User: The target is a bacterial YhcH/YjgK/YiaL family protein: MIIDRLEKASLYQGVHKRLAVALDYLRNTDLGKIAPGTYEIEGRKVYVMVQQYETKLREKGRWEAHRKYIDVQFVHQGAELFGYANLGEMKEIQYDETKDFLSLQGEERGDFFRVSQGTLVILFPQDAHMPGMAISAPQPVKKFVVKVAIEG

The starting design is a 93-residue minibinder: GGKSSAEAKEAAERLMKHINNFKPDSDDQAKQKAAIKKALEELEEIAKNGDKESRKQALQALKSLAFEAEVGEPDILVFDANTLAMIKKILAQ

Modelled complex:
């Protein structure tokens, strides 16, 4: 897992060729003007989910991971509580191949921290995470999730 | 018709708002589904009968929703099955 500020994104562009595409999108786009929705950046190899939601109470949080895509998450507005653990500490429940969504059970293990406005989180297949939780009360969040295909 | 690209954008925004507010456990579920259906019918009308720019924007909004339903994370947007079927029908025409 990489957690940093968006203005430091250039440090990570060499990690994967399509990761550079995702980071350039986030740095070069007027994100405040992008409506919620799911948009291709480079076909299905790089696409973005622009999400608008209220954070949920921690007891409703769910552990997940992705096998085929790197997650590049950026909080544009608001803040959320975010859980992290290594996949090896988790019990795999079910994999949805169409969504690339691995459901996990961790018995509330892992590290929980605040992800605030302007924070970049990069998640690889070994990075189990629980996103979107309320820090205290539920609050609105606008988040960009760029999916970066690993293969090829 | 005299549909404009602003009308297409407003209809797409209303649809997204209703989908974002959809709560399958709500006592208001039937009312929420009816609002989504009405907003979809407005977008369908624009996609069929709007000017060139309005049709393009309505179709782009529907394509974004279909893509979200296919690849989106289950905890962020909850799609009613009839909603997704209706979107796909409009796009396949």
């Amino acid at each position: 897992m990489i957690i940093d500020r968006l203005e430091k994104a250039s440090l990570y562009q060499g990690v994967h060729k399509r990761l550079a595409v995702a980071l350039d999108y986030l740095r070069n786009t007027d994100l405040g003007k992008i409506a919620p929705g799911t948009y291709e950046i480079e076909g299905r190899k790089v696409y973005v989910m622009v999400q608008q939601y209220e954070t949920k109470l921690r007891e409703k949080g769910r552990w997940e991971a992705h096998r085929k895509y790197i997650d590049v998450q950026f909080v544009h507005q608001g803040a959320e509580l975010f859980g992290y653990a290594n996949l090896g500490e988790m019990k795999e429940i079910q994999y949805d191949e169409t969504k690339d969504f691995l459901s996990l059970q961790g018995e509330e293990r892992g590290d929980f921290f605040r992800v605030s406005q302007g924070t970049l989180v990069i998640l690889f297949p070994q990075d189990a995470h629980m996103p979107g939780m309320a820090i205290s009360a539920p609050q609105p969040v606008k988040k960009f999730v760029v999916k970066v295909a690993i293969e090829g | 018709g005299g549909k404009s690209s602003a009308e297409a954008k407003e209809a797409a925004e209303r649809l997204m708002k209703h989908i974002n507010n959809f709560k399958p456990d709500s006592d208001d579920q039937a009312k929420q589904k009816a609002a989504i259906k009405k907003a979809l019918e407005e977008l369908e009308e624009i996609a069929k009968n709007g000017d060139k720019e309005s049709r393009k924007q309505a179709l782009q909004a529907l394509k974004s929703l279909a893509f979200e339903a296919e690849v989106g994370e289950p905890d962020i947007l909850v799609f009613d099955a009839n909603t997704l079927a209706m979107i796909k029908k409009i796009l396949a025409q």

Where do they meet?

Reply: The binder's third helix lies against target strand residues Thr38, Glu40 and Tyr47, and the loop residue Arg44. The helix's end and the following loop hydrogen-bond through their backbone to target Lys99, and that loop also reaches target Gln51, Lys56, Arg62 and Phe101. All structures and outcomes here are computed, not measured.

User: Binder Phe67, in the third helix, rests against target Thr38, Glu40, Arg44 and Tyr47. Does Phe67 to Gln improve complementarity?

Reply: No, predicted binding worsens. The mutant has no reliable pose, so its contacts are unknown. A polar amide may be a poor substitute for the ring's nonpolar surface.

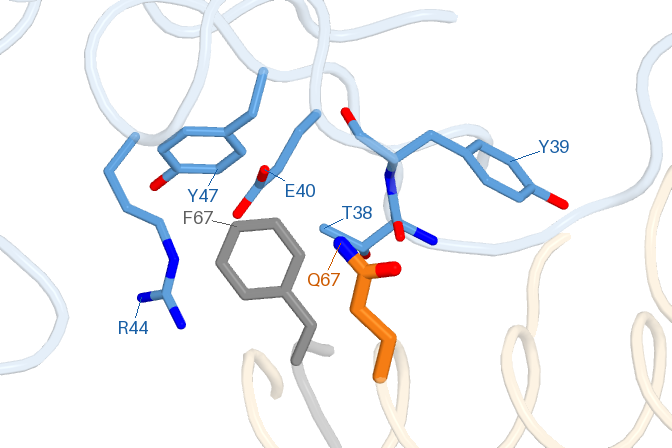
Phe67 to Gln, overlaid on the earlier pose, with the old side chain gray, the new one orange and target Thr38, Glu40, Arg44 and Tyr47 blue. Throughout, dashed lines are the polar contacts of just the one model drawn; the text counts only contacts that most of the models share.

User: What does Phe67 to Asn, replacing the same ring, do to the strength of the complex?

Reply: It is predicted to weaken it, again leaving the placement uncertain. Two amides faring poorly suggest that this spot prefers a hydrophobic group.

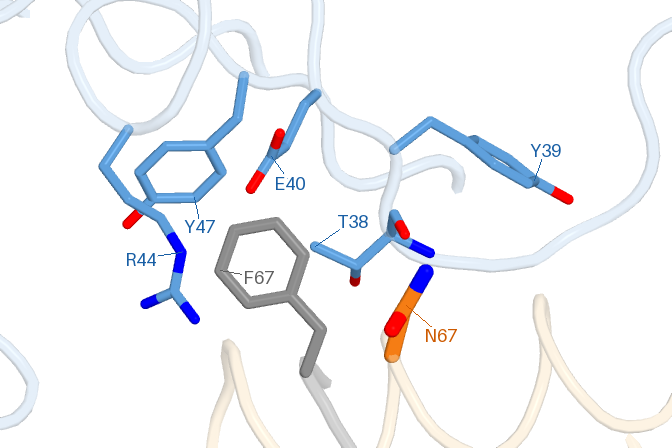
Phe67 to Asn, overlaid on the earlier pose beside target Thr38, Glu40, Arg44 and Tyr47.

User: Is it true that Phe67 to Leu would leave binding unaffected?

Reply: No, predicted binding rises, and this becomes the running best. Leu67 sits against target Thr38, Tyr39 and Arg44. Binder Gln60 now touches target Tyr39 and binder Pro74 touches target Asp96, although binder Arg14 nears the like-charged target Arg44. Leucine probably keeps the nonpolar contact while fitting better than the ring.

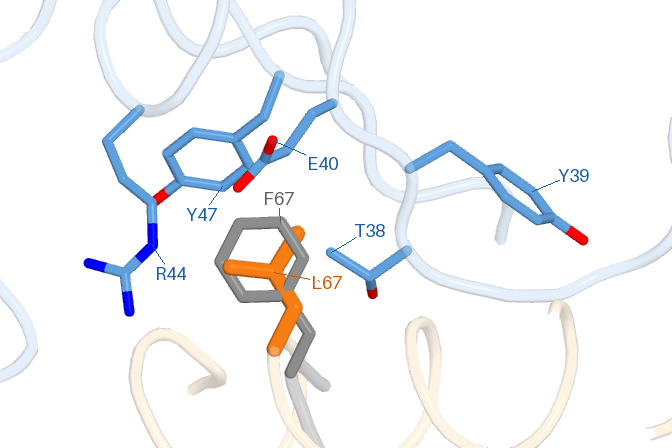
Phe67 to Leu beside target Thr38, Tyr39 and Arg44.

User: One helical turn from Leu67, binder Ser64 hydrogen-bonds to the backbone of target Thr38. Do Ser64 to Thr and Leu67 to Gln together improve the fit?

Reply: No, modelled binding is far worse, and no dependable pose emerges. Losing the hydrophobic side chain at 67 is a plausible cause, given the earlier glutamine, but the share due to Thr64 is unknown.

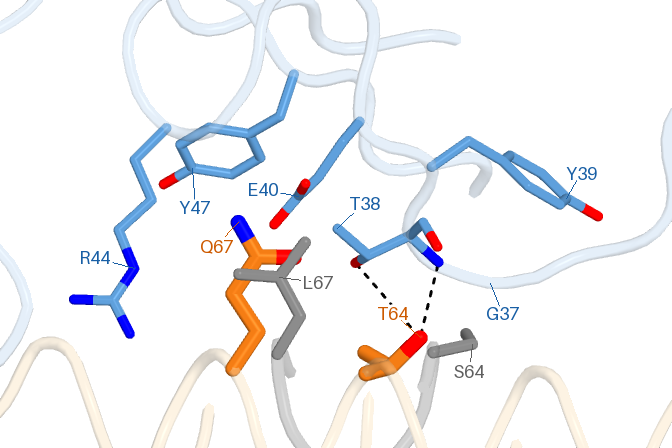
Ser64 to Thr and Leu67 to Gln near target Thr38, Tyr39 and Arg44.

User: Binder Glu68, in the same helix, hydrogen-bonds to target Thr38. Binder Glu73, in the loop, touches target Phe101 near target Glu64. What do Glu68 to Trp and Glu73 to Phe do to the complex?

Reply: They greatly weaken it in the prediction, and the binder cannot be placed with confidence. The large rings may crowd the interface, and tryptophan may forfeit the hydrogen bond, but neither replacement can be blamed alone.

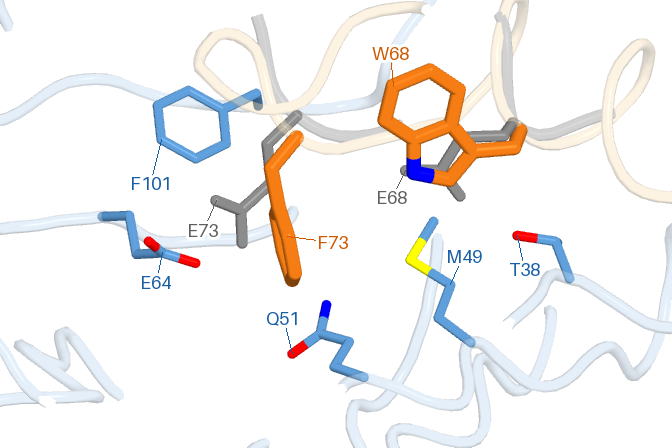
Glu68 to Trp and Glu73 to Phe with target Thr38, Glu64 and Phe101.

User: Would Glu73 to His alone, beside that same target glutamate, leave binding unaffected?

Reply: No, binding is expected to rise, and His73 joins Leu67 in the running best. It hydrogen-bonds to target Glu64 and still touches Phe101. Binder Asp75 gains packing against target Arg62, while binder Pro74 leaves target Asp96. The likely benefit is that a hydrogen bond replaces repulsion between two acids.

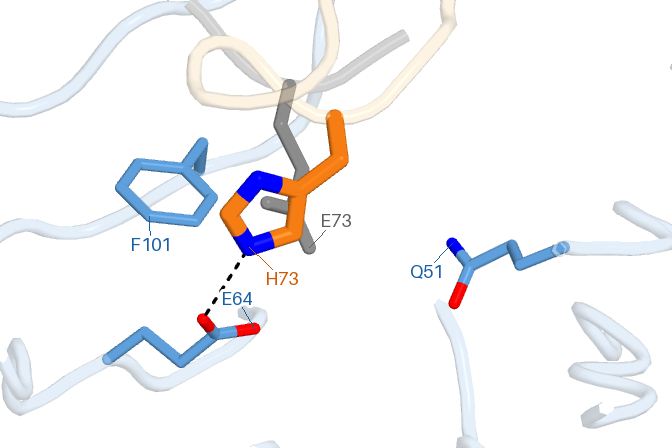
Glu73 to His among target Gln51, Glu64 and Phe101.

User: With binder His73 engaging target Glu64 and Phe101, does His73 to Pro improve complementarity?

Reply: No, predicted binding falls sharply. Proline still meets target Phe101 but cannot donate a hydrogen bond to Glu64, and binder Asp75 loses its packing against target Arg62. The missing bond and a constrained backbone may both matter.

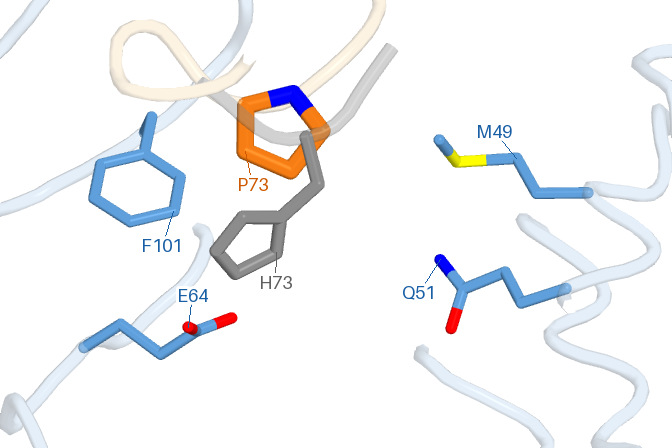
His73 to Pro with target Met49, Glu64 and Phe101.

User: Binder Asn20, in the first helix, has no lasting target contact, and binder Glu68 now simply rests against target Thr38. What do Asn20 to Gln and Glu68 to Thr do to the strength of the complex?

Reply: They are predicted to strengthen it greatly, and both enter the running best. Thr68 hydrogen-bonds to the backbone and side chain of target Thr38, while Gln20 only grazes target Pro36 and Gln52. Binder Met16 gains contact with target Pro36, and binder Ile76 with target Tyr53. Binder Arg14 no longer sits near target Arg44, and binder Pro74 loses contact with target Lys99. A short hydroxyl side chain seems well suited to the nearby strand, though the pair shares the credit.

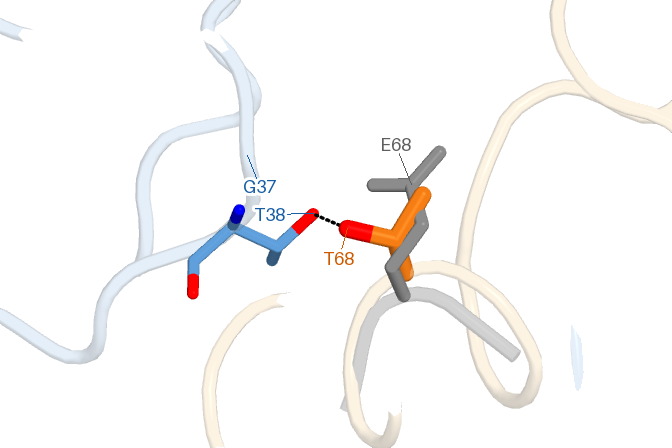
Glu68 to Thr beside target Gly37 and Thr38.

User: Binder Ile90, in the fourth helix, makes no persistent contact with the target. Is it true that Ile90 to Val would leave binding unaffected?

Reply: No, computed binding drops. Valine makes no persistent contact either, so the contacts do not explain the result.

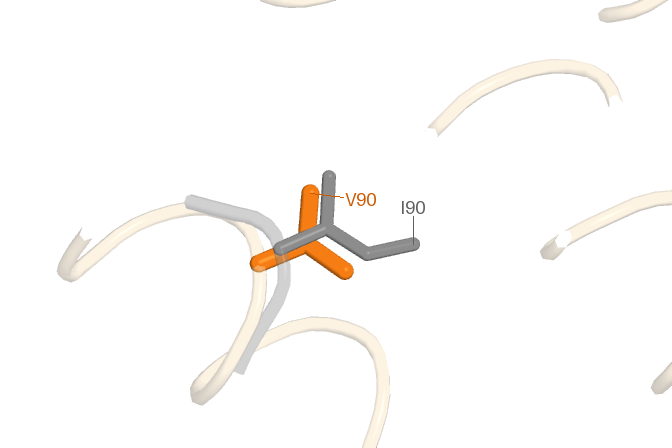
Ile90 to Val, with no target residue close enough to draw.

User: In the binder's loop, Gly72 hydrogen-bonds through its backbone to target Lys99, and His73 engages target Glu64 and Phe101. Do Gly72 to Met and His73 to Pro improve the fit?

Reply: No, predicted binding is much worse. The contacts with target Lys99 and Phe101 survive, but the Glu64 bond goes. Binder Asp75 loses its salt bridge to target Lys56, and binder Ile76 leaves target Gln51 and Tyr53. New contacts from binder Met16 and Gln20 apparently cannot make up for the disturbed loop.

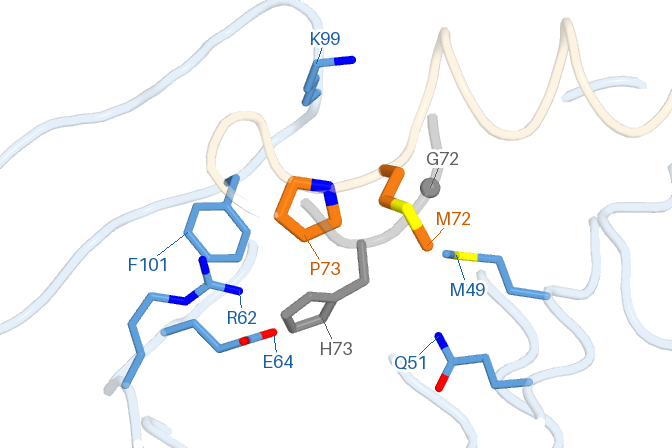
Gly72 to Met and His73 to Pro near target Met49, Glu64, Lys99 and Phe101.

User: What does Gly72 to Met do to the complex by itself?

Reply: It greatly weakens the modelled complex. Met72 keeps the backbone bond to target Lys99 and adds contact with Met49, but binder His73, Pro74 and Asp75 lose their respective links to target Glu64, Phe101 and Lys56. Glycine probably permits a loop shape that a long side chain disrupts.

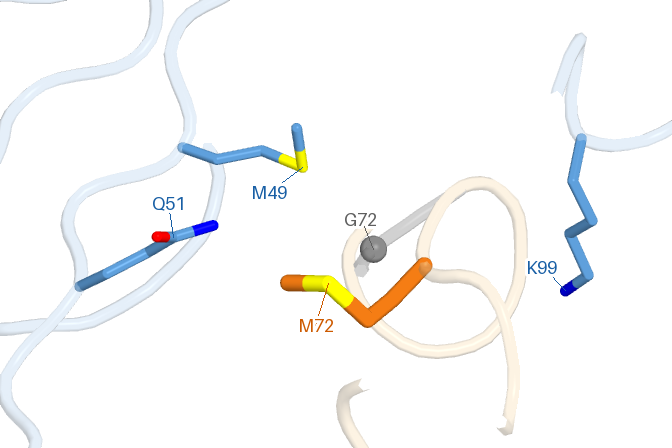
Gly72 to Met beside target Met49, Gln51 and Lys99.

User: Histidine still holds target Glu64 and Phe101 in the running best. Would His73 to Pro alone leave binding unaffected now that the binder has Gln20 and Thr68?

Reply: No, predicted binding drops steeply again. Proline merely brushes target Met49 and Lys99. Binder Met16 and Gln20 gain contacts, but the links from binder Thr68 to the target Thr38 backbone, Asp75 to target Lys56 and Ile76 to target Gln51 disappear. This suggests that the whole binder shifts.

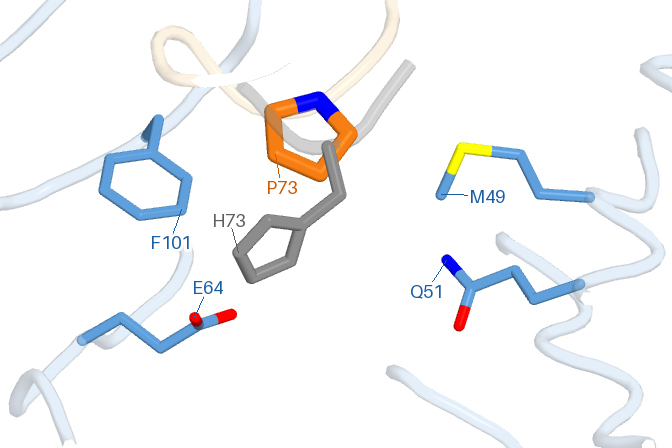
His73 to Pro among target Met49, Gln51, Glu64 and Phe101.

User: Back at the glycine that bonds to target Lys99, does Gly72 to Gln improve complementarity?

Reply: No, computed binding is far worse. The backbone bond persists and binder Gln20 gains one to the backbone of target Gln52, but binder Asp75 again loses target Lys56. Both polar and nonpolar replacements hurt, which points to size or backbone geometry.

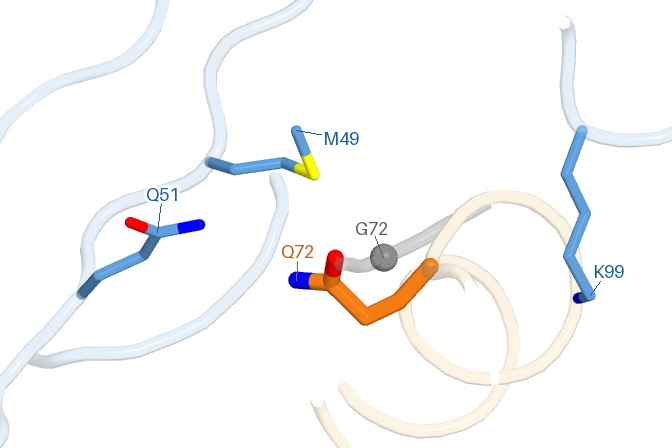
Gly72 to Gln beside target Met49, Gln51 and Lys99.

User: Binder Ile46, in the second helix, has no stable target contact. What does Ile46 to Val do to the complex when paired with His73 to Pro, at the position facing target Glu64?

Reply: The pair is predicted to weaken it severely. Val46 forms no stable contact, and Pro73 only skims target Met49, Gln51 and Lys99. The first helix gains contacts, but binder Thr68 loses the target Thr38 backbone and binder Ile76 loses target Gln51 and Tyr53. Proline's effect alone could account for this, leaving valine's role unclear.

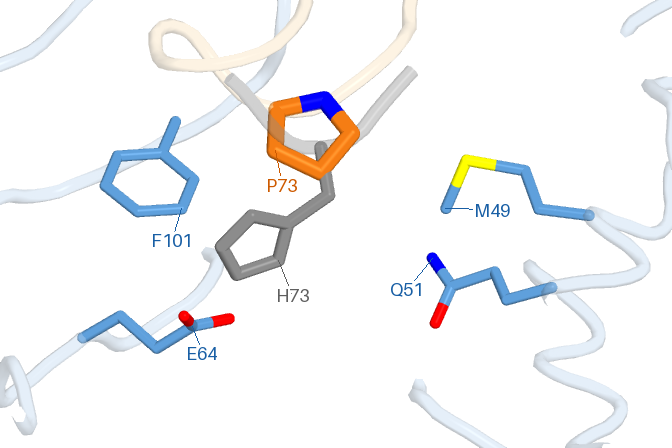
His73 to Pro in the double mutant, with target Met49, Gln51, Glu64 and Phe101.

User: Binder Thr68 hydrogen-bonds to the backbone and side chain of target Thr38. Is it true that Thr68 to Met would leave binding unaffected?

Reply: No, a large drop is predicted. Methionine lies against target Gly37 and makes neither bond, suggesting that nonpolar contact cannot stand in for the hydroxyl here.

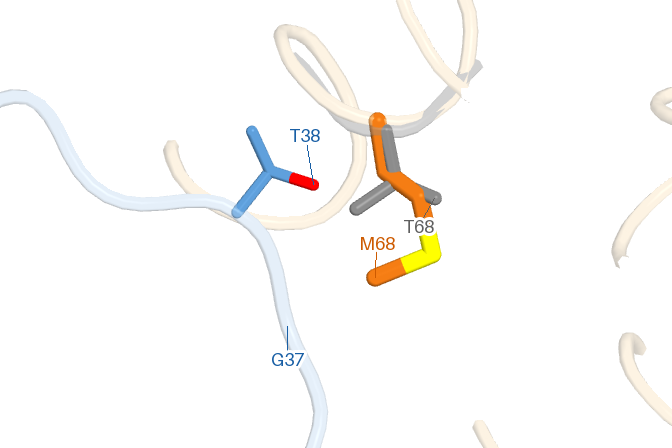
Thr68 to Met beside target Gly37 and Thr38.

User: Which design is best overall?

Reply: The one carrying Asn20 to Gln, Phe67 to Leu, Glu68 to Thr and Glu73 to His. It has a confidently modelled interface and is predicted to bind far better than the start: GGKSSAEAKEAAERLMKHIQNFKPDSDDQAKQKAAIKKALEELEEIAKNGDKESRKQALQALKSLALTAEVGHPDILVFDANTLAMIKKILAQ

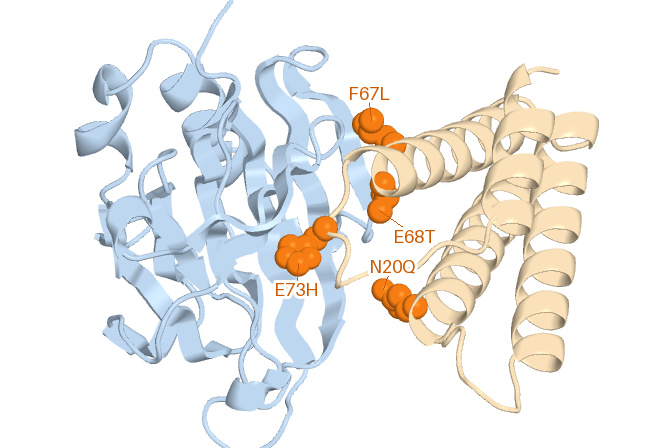
The final complex, with the target pale blue, the binder pale orange and the changed side chains as orange spheres.

User: What does this target want from a binder?

Reply: Along the binder's third helix, the predictions favor small hydroxyl side chains at 64 and 68, bonding to target Thr38, and a medium-sized hydrophobic one at 67. Binder Glu70 pairs with target Arg44 and binder Val71 covers target Tyr47, though neither is varied here.

In the loop, they favor glycine at 72, whose backbone joins those of binder Ala69 and Glu70 in holding target Lys99, and histidine at 73 as a partner for target Glu64. These appear to position binder Pro74 on target Phe101, the acidic Asp75 by target Lys56 and Arg62, and the nonpolar Ile76 on target Gln51 and Tyr53.

They disfavor amides at binder position 67, methionine at 68, long side chains at 72, proline at 73, and large aromatics at 68 and 73 together. Even shortening Ile90, outside the interface, carries a predicted cost. Extra contacts do not appear to pay when they displace the loop's existing ones.